Biochemist: A tyrosine catches my eye on this target, a BLUF domain-containing protein from Lacimicrobium. It sits in a glutamate-rich helix near the C-terminus, with a phenylalanine next door.

The target sequence is: MTQQRLYQLIYISDATGPVTQTILDDIAIQAKIYNAGVQITGRLLATDKHFIQVLEGGKGEVEALMGKISEDKRHHNLRILSRGPVVGREFSQWSMGVKGYLDEQEQQDMIQILNMYGANHSYSEEQVEALYFLIQKA

The starting binder is this nanobody: QVQLAESGGGLVQPGGSLRLSCSASGGIFHLYAMGWYRQAPGKQRELVASIYGGLDPKTNYADSVKGRFTISRDNVEKRVYLEMNNLKPEDTAVYYCNADNGEDDYWGQGTQVTVSS

Here is the predicted structure of the unmutated complex.
């Protein structure tokens, strides 16, 4: 029968100030309500310095959400690593799975990896693939 | 632009096995469902097997190959495989690798598989 045409977008951004759990909780609440209403799913990872996000959904809905995200004052220097059509929804269990890596003692290896990605301004295809699977697994 | 190259075809006796390989270059590999199609002389190209791009990917098989063929992918090396067991003369065809994201699709040049005694 008719298969939904899906679009995927991955971005990294720099936090305007230190990311806190309160900020992440606010993002999770707002994203859960909005994304469920437009059938967007995905995952957001954050360190105290960066946001890293994958979005899945209809192309128009993903592009409209990116418009709102690009105007959010909690971050800047947004870099789109990948966007395009995709087959299959990979994050269907979440309207947005938000996970913070803010506790230095708990997840130091992941904090270092994510901050390394956030420090770059350009990304190879191999780096984008590796980051995608990291987001999916985290 | 995704470019695909198949290998592993050849001549094999009925009941035998072959493993086809397809390497992909270019593009973001996880966006693509990968697939194997085949075309026998005088017939239309048909889907043999497909596999989605995630870490736990959904697979699909033509009824005629279920239980005998296995598709898999290696997202690190950007390769897709078709393990073909218990081959039959009706499996004789040119096998094509395909990458498809729902909007664009790309094809390899094909590899011949011949099952004959």

What kind of evidence do we have?

Structural biologist: All structures and binding changes here come from computation, with nothing measured. Numbering runs sequentially along each chain, with no antibody scheme. Each mutant is compared with the template, the best design so far. That is initially the starting nanobody, whose placement on the target is uncertain.

Biochemist: True or false: H30R is predicted to make the nanobody a weaker binder.

Structural biologist: True, weaker. This CDR1 mutation swaps a compact ring for a long, positive side chain. Neither version docks convincingly, so contacts cannot tell us why.

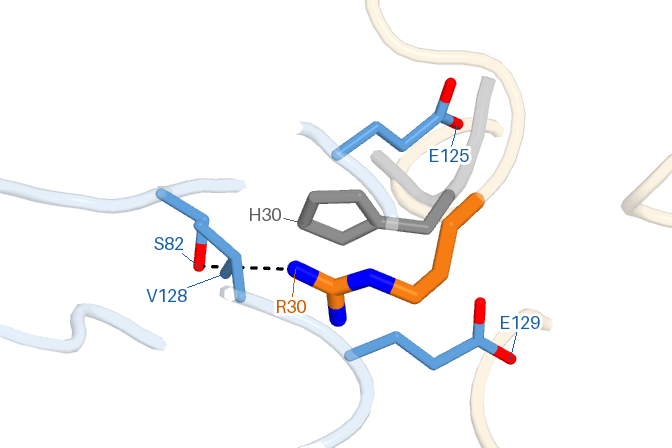
H30R near target S82, E125, V128 and E129, with the old binder laid onto the new pose, the old side chain gray, the new one orange and target residues blue. Dashes in these pictures mark polar contacts in a single prediction; the discussion ignores those that don't recur across predictions.

Biochemist: Would you expect I28T to loosen the binder's hold?

Structural biologist: Yes, the predicted hold loosens. Threonine makes this CDR1 position smaller and more polar, but again there is no dependable pose to interpret. The starting design remains the template.

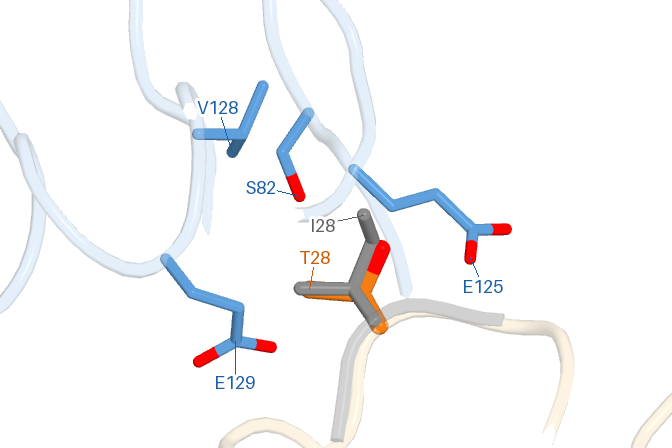
I28T with target S82, E125, V128 and E129.

Biochemist: Is G54S/G102N expected to increase affinity?

Structural biologist: Yes, a large increase is expected, and a well-defined pose emerges. In CDR2, the binder's S54 hydrogen-bonds to target Q136 and, through its backbone, to target E90. In CDR3, N102 rests against target V87. Replacing two glycines may also steady the loops, though neither mutation can take the credit alone. This becomes the template.

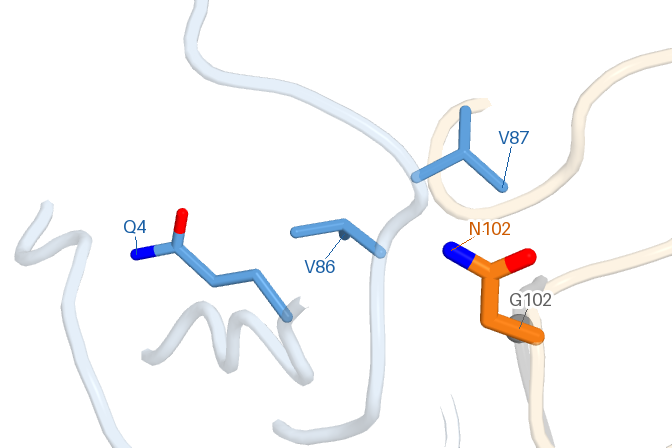
G102N with target Q4, V86 and V87.

Biochemist: Does the model say Y52H favours or disfavours binding?

Structural biologist: It strongly disfavours predicted binding. The binder's Y52, in CDR2, lies against target V87 and G88 and hydrogen-bonds to the G88 backbone. With histidine the pose becomes unreliable. Presumably the smaller ring cannot supply the same reach and surface.

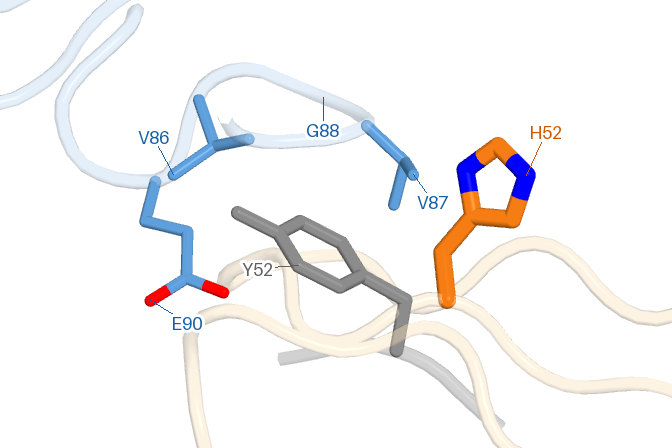
Y52H with target V86, V87, G88 and E90.

Biochemist: Is the interaction likely to be reinforced by L31F?

Structural biologist: Yes, likely reinforced. Leucine at this CDR1 position contacts target Q8 and V86. Phenylalanine keeps both and extends across S82, R83 and G84, suggesting that a flat ring suits this strand, where glycine leaves room. The binder's Y52 gains a hydrogen bond to the target's V87 backbone and S54 meets target Y132, although I28 leaves target E125. L31F joins the template.

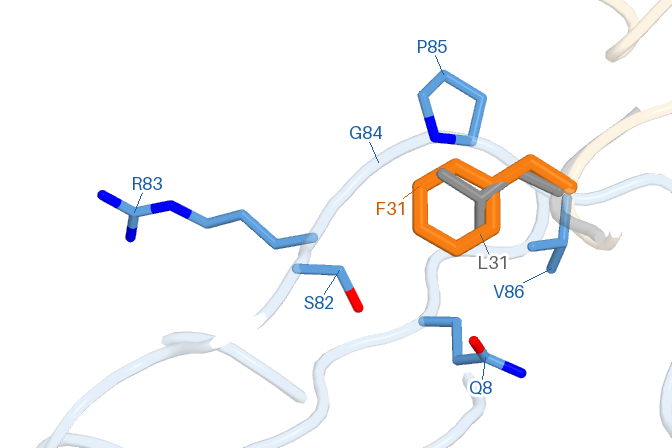
L31F with target Q8, S82, R83, G84, P85 and V86.

Biochemist: Would L55I leave the nanobody binding any differently from the template?

Structural biologist: No, predicted binding is essentially the same. L55 in CDR2 leans on target F133 and Q136, with a backbone hydrogen bond to Q136. Isoleucine keeps both neighbours and adds K137, but that bond goes, as does the binder's S54 contact with target Y132. The trade seems even, and leucine stays.

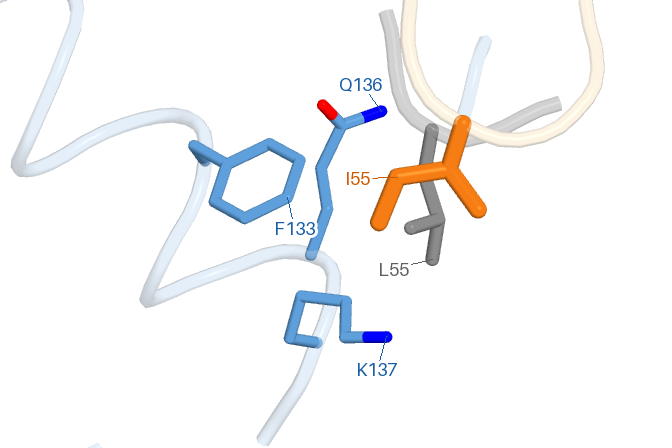
L55I with target F133, Q136 and K137.

Biochemist: True or false: F31I weakens predicted binding.

Structural biologist: True, it weakens. Isoleucine retains only target V86, giving up Q8 and the S82 to G84 stretch. The binder's I28 regains target E125, but Y52 loses its bond to target V87, S54 leaves target Y132, and framework V76 leaves target E129. Since both leucine and isoleucine trail phenylalanine, shape seems to matter beyond hydrophobicity.

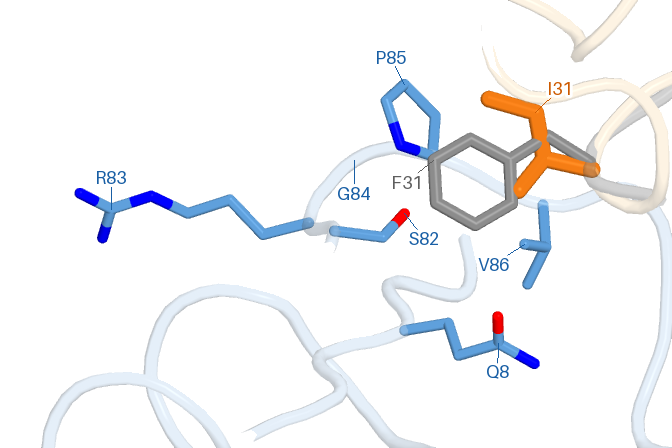
F31I with target Q8, S82, R83, G84, P85 and V86.

Biochemist: Would you expect L55A to loosen the hold?

Structural biologist: No, the modelled hold is about unchanged. Alanine still touches target F133 and Q136, keeps the backbone hydrogen bond and adds K137, while the binder's Y52 picks up target E90. A large side chain is apparently unnecessary here. The template stays as it is.

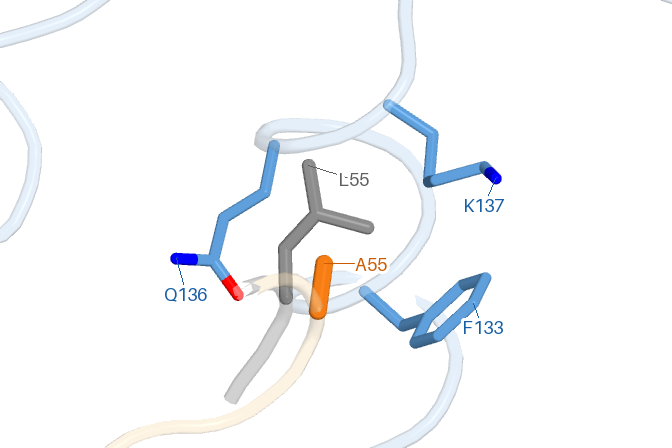
L55A with target F133, Q136 and K137.

Biochemist: Is Y32M expected to raise affinity?

Structural biologist: No, a decrease is expected. Y32 in CDR1 only grazes target V87, and methionine makes no lasting contact. The binder's V76 also loses target E129. These small changes hardly explain the result; perhaps the ring supports the binder's own loops.

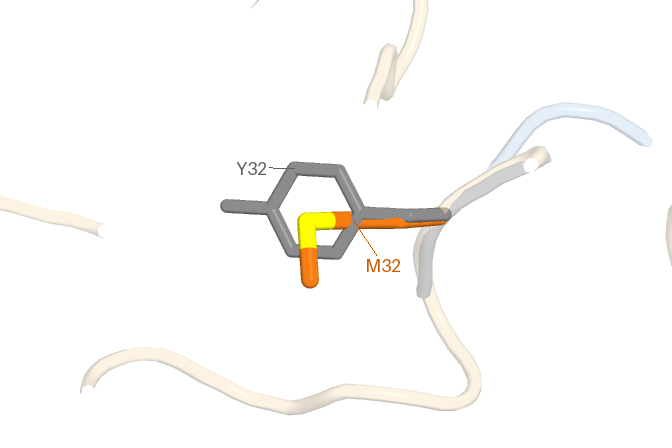
Y32M, with no target residue close enough to be drawn.

Biochemist: Comment on whether G27R/Y52T favours or disfavours binding.

Structural biologist: It heavily disfavours binding in the prediction. In the template, the G27 backbone in CDR1 hydrogen-bonds to target E125, and Y52 bonds to the backbone of target V87 and G88. The mutant has no trustworthy pose. Threonine may be too short, or arginine may disturb CDR1; we cannot separate the two.

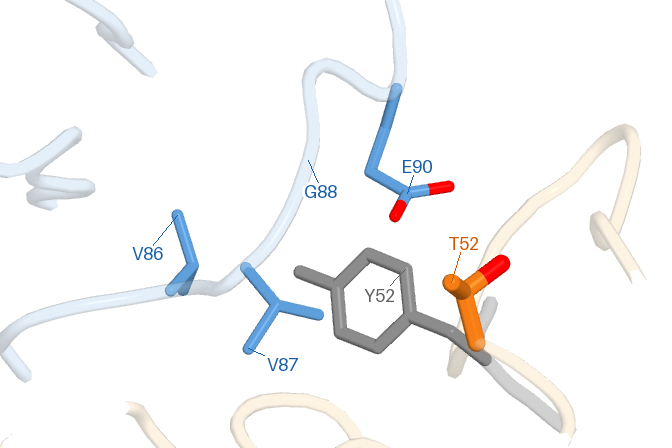
Y52T with target V86, V87, G88 and E90.

Biochemist: Is Y52V/E103M likely to reinforce the interaction?

Structural biologist: No, it is likely undermined. Valine touches target V87 but loses G88 and both hydrogen bonds. In CDR3, methionine contacts target P85 just as glutamate does. The binder's S54 gains a hydrogen bond to target E90, but S54, L55 and V76 lose the helix residues Y132, F133 and E129, respectively. Losing tyrosine is a plausible cause, though E103M may contribute.

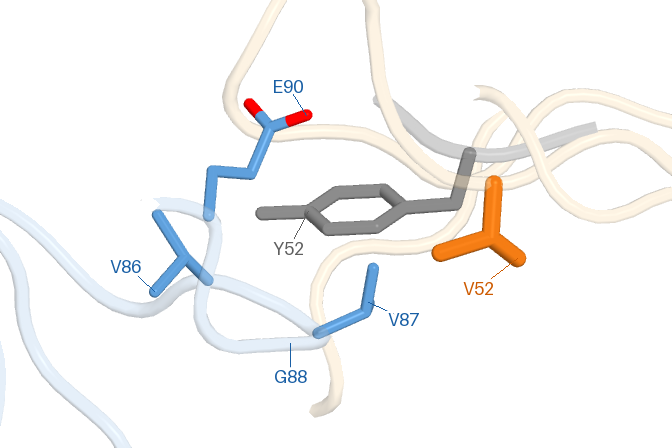
Y52V with target V86, V87, G88 and E90.

Biochemist: Would H30Y/N101I bind any differently from the template?

Structural biologist: Yes, far more weakly by prediction. The binder's H30 hydrogen-bonds to target Q8 and E129, also bonds to E129 through its backbone, and nestles against Y132. N101 in CDR3 touches target P85. The mutant cannot be placed reliably. Tyrosine may be too long for the histidine's niche, but N101I could also be responsible.

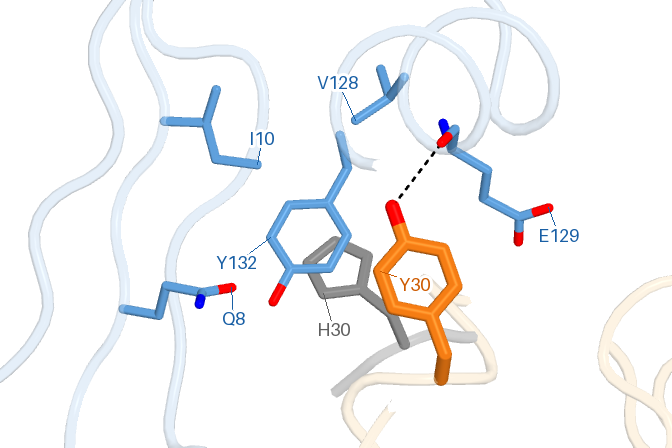
H30Y with target Q8, I10, V128, E129 and Y132.

Biochemist: True or false: G53N makes this a weaker binder in the model.

Structural biologist: True, predicted binding is much weaker. G53 in CDR2 just brushes target E90, whereas asparagine sits against V87. The binder's F31 gains a backbone-to-backbone hydrogen bond with target V87 and I28 meets target E125, but F31 leaves target S82 and Y52 loses both bonds to the target backbone. Glycine probably allows the close fit its neighbour needs.

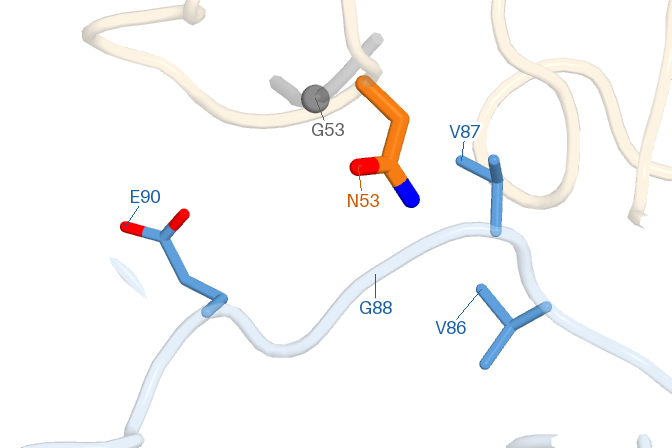
G53N with target V86, V87, G88 and E90.

Biochemist: Would you expect G26Q to loosen the hold?

Structural biologist: No, the predicted hold tightens. Like glycine, glutamine at this CDR1 position only skims target E125. The gains lie elsewhere: the binder's I28 and framework K78 settle against E125, and framework N75 against target E129. The effect looks indirect, perhaps a shift in how the loop sits. G26Q is carried into the template.

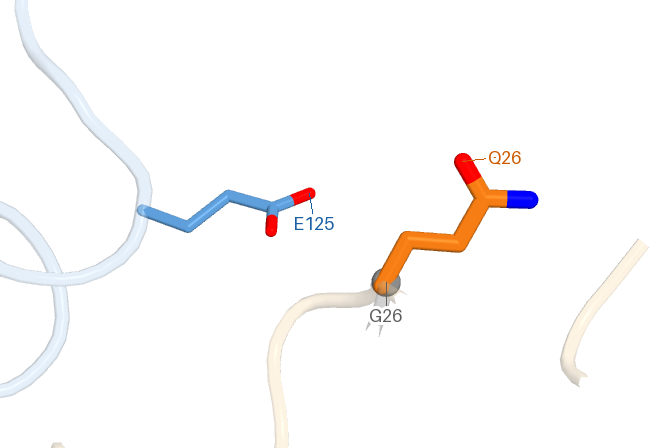
G26Q with target E125.

Biochemist: Is H30Y/A33F expected to increase affinity?

Structural biologist: No, a large decrease is expected. The template's H30 bonds to target Q8 and E129, and A33 in CDR1 fits against target V87. With both enlarged, no convincing pose remains. Crowding is plausible at either position, and H30Y never appears alone, so its share is unknown.

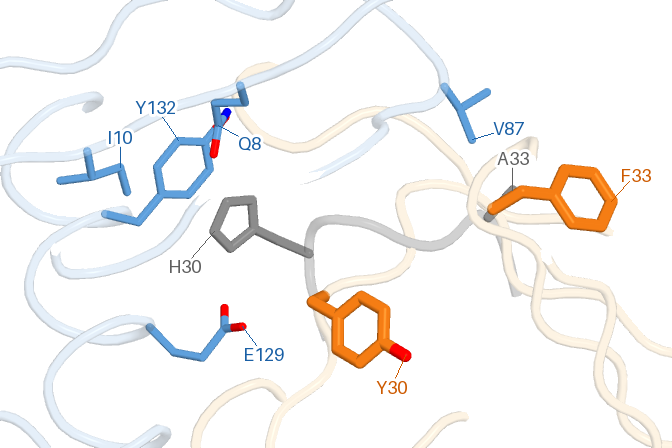
H30Y/A33F laid onto the template's pose, with target Q8, I10, V87, E129 and Y132.

Biochemist: Which design comes out best overall?

Structural biologist: The one carrying G26Q/L31F/G54S/G102N. It has a confidently modelled interface and far better predicted binding than the start.

Its sequence is: QVQLAESGGGLVQPGGSLRLSCSASQGIFHFYAMGWYRQAPGKQRELVASIYGSLDPKTNYADSVKGRFTISRDNVEKRVYLEMNNLKPEDTAVYYCNADNNEDDYWGQGTQVTVSS

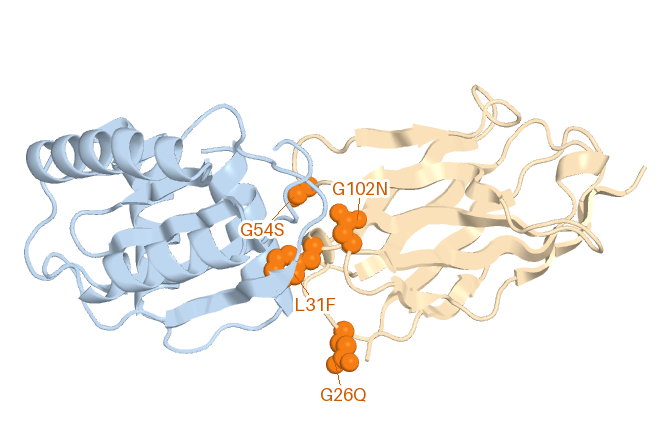
The whole final complex, with the target pale blue, the binder pale orange and side chains that differ from the start as orange spheres.

Biochemist: So what does this target want from a binder?

Structural biologist: The predictions favour a binder that spans the target's S82 to E90 segment and its E125 to K137 helix. On the first, they favour a flat aromatic ring at binder position 31 and tyrosine at 52, bonding to the target backbone with glycine beside it at 53. Binder A33 and N102 add contacts with target V87.

On the helix, they favour histidine at binder position 30, bridging target E129 and Q8, and serine at 54, reaching Q136, although serine's benefit is only seen together with N102. The favoured pose also has binder I28 against target V128, K78 in a salt bridge with target E125, and glutamine at 26 helping indirectly. Binder position 55 accepts leucine, isoleucine or alanine.

The predictions argue against aliphatic side chains at binder position 31, methionine at 32, shorter residues at 52 and asparagine at 53. With less certainty, they also discourage polarity at 28 and extra bulk at 30 or 33.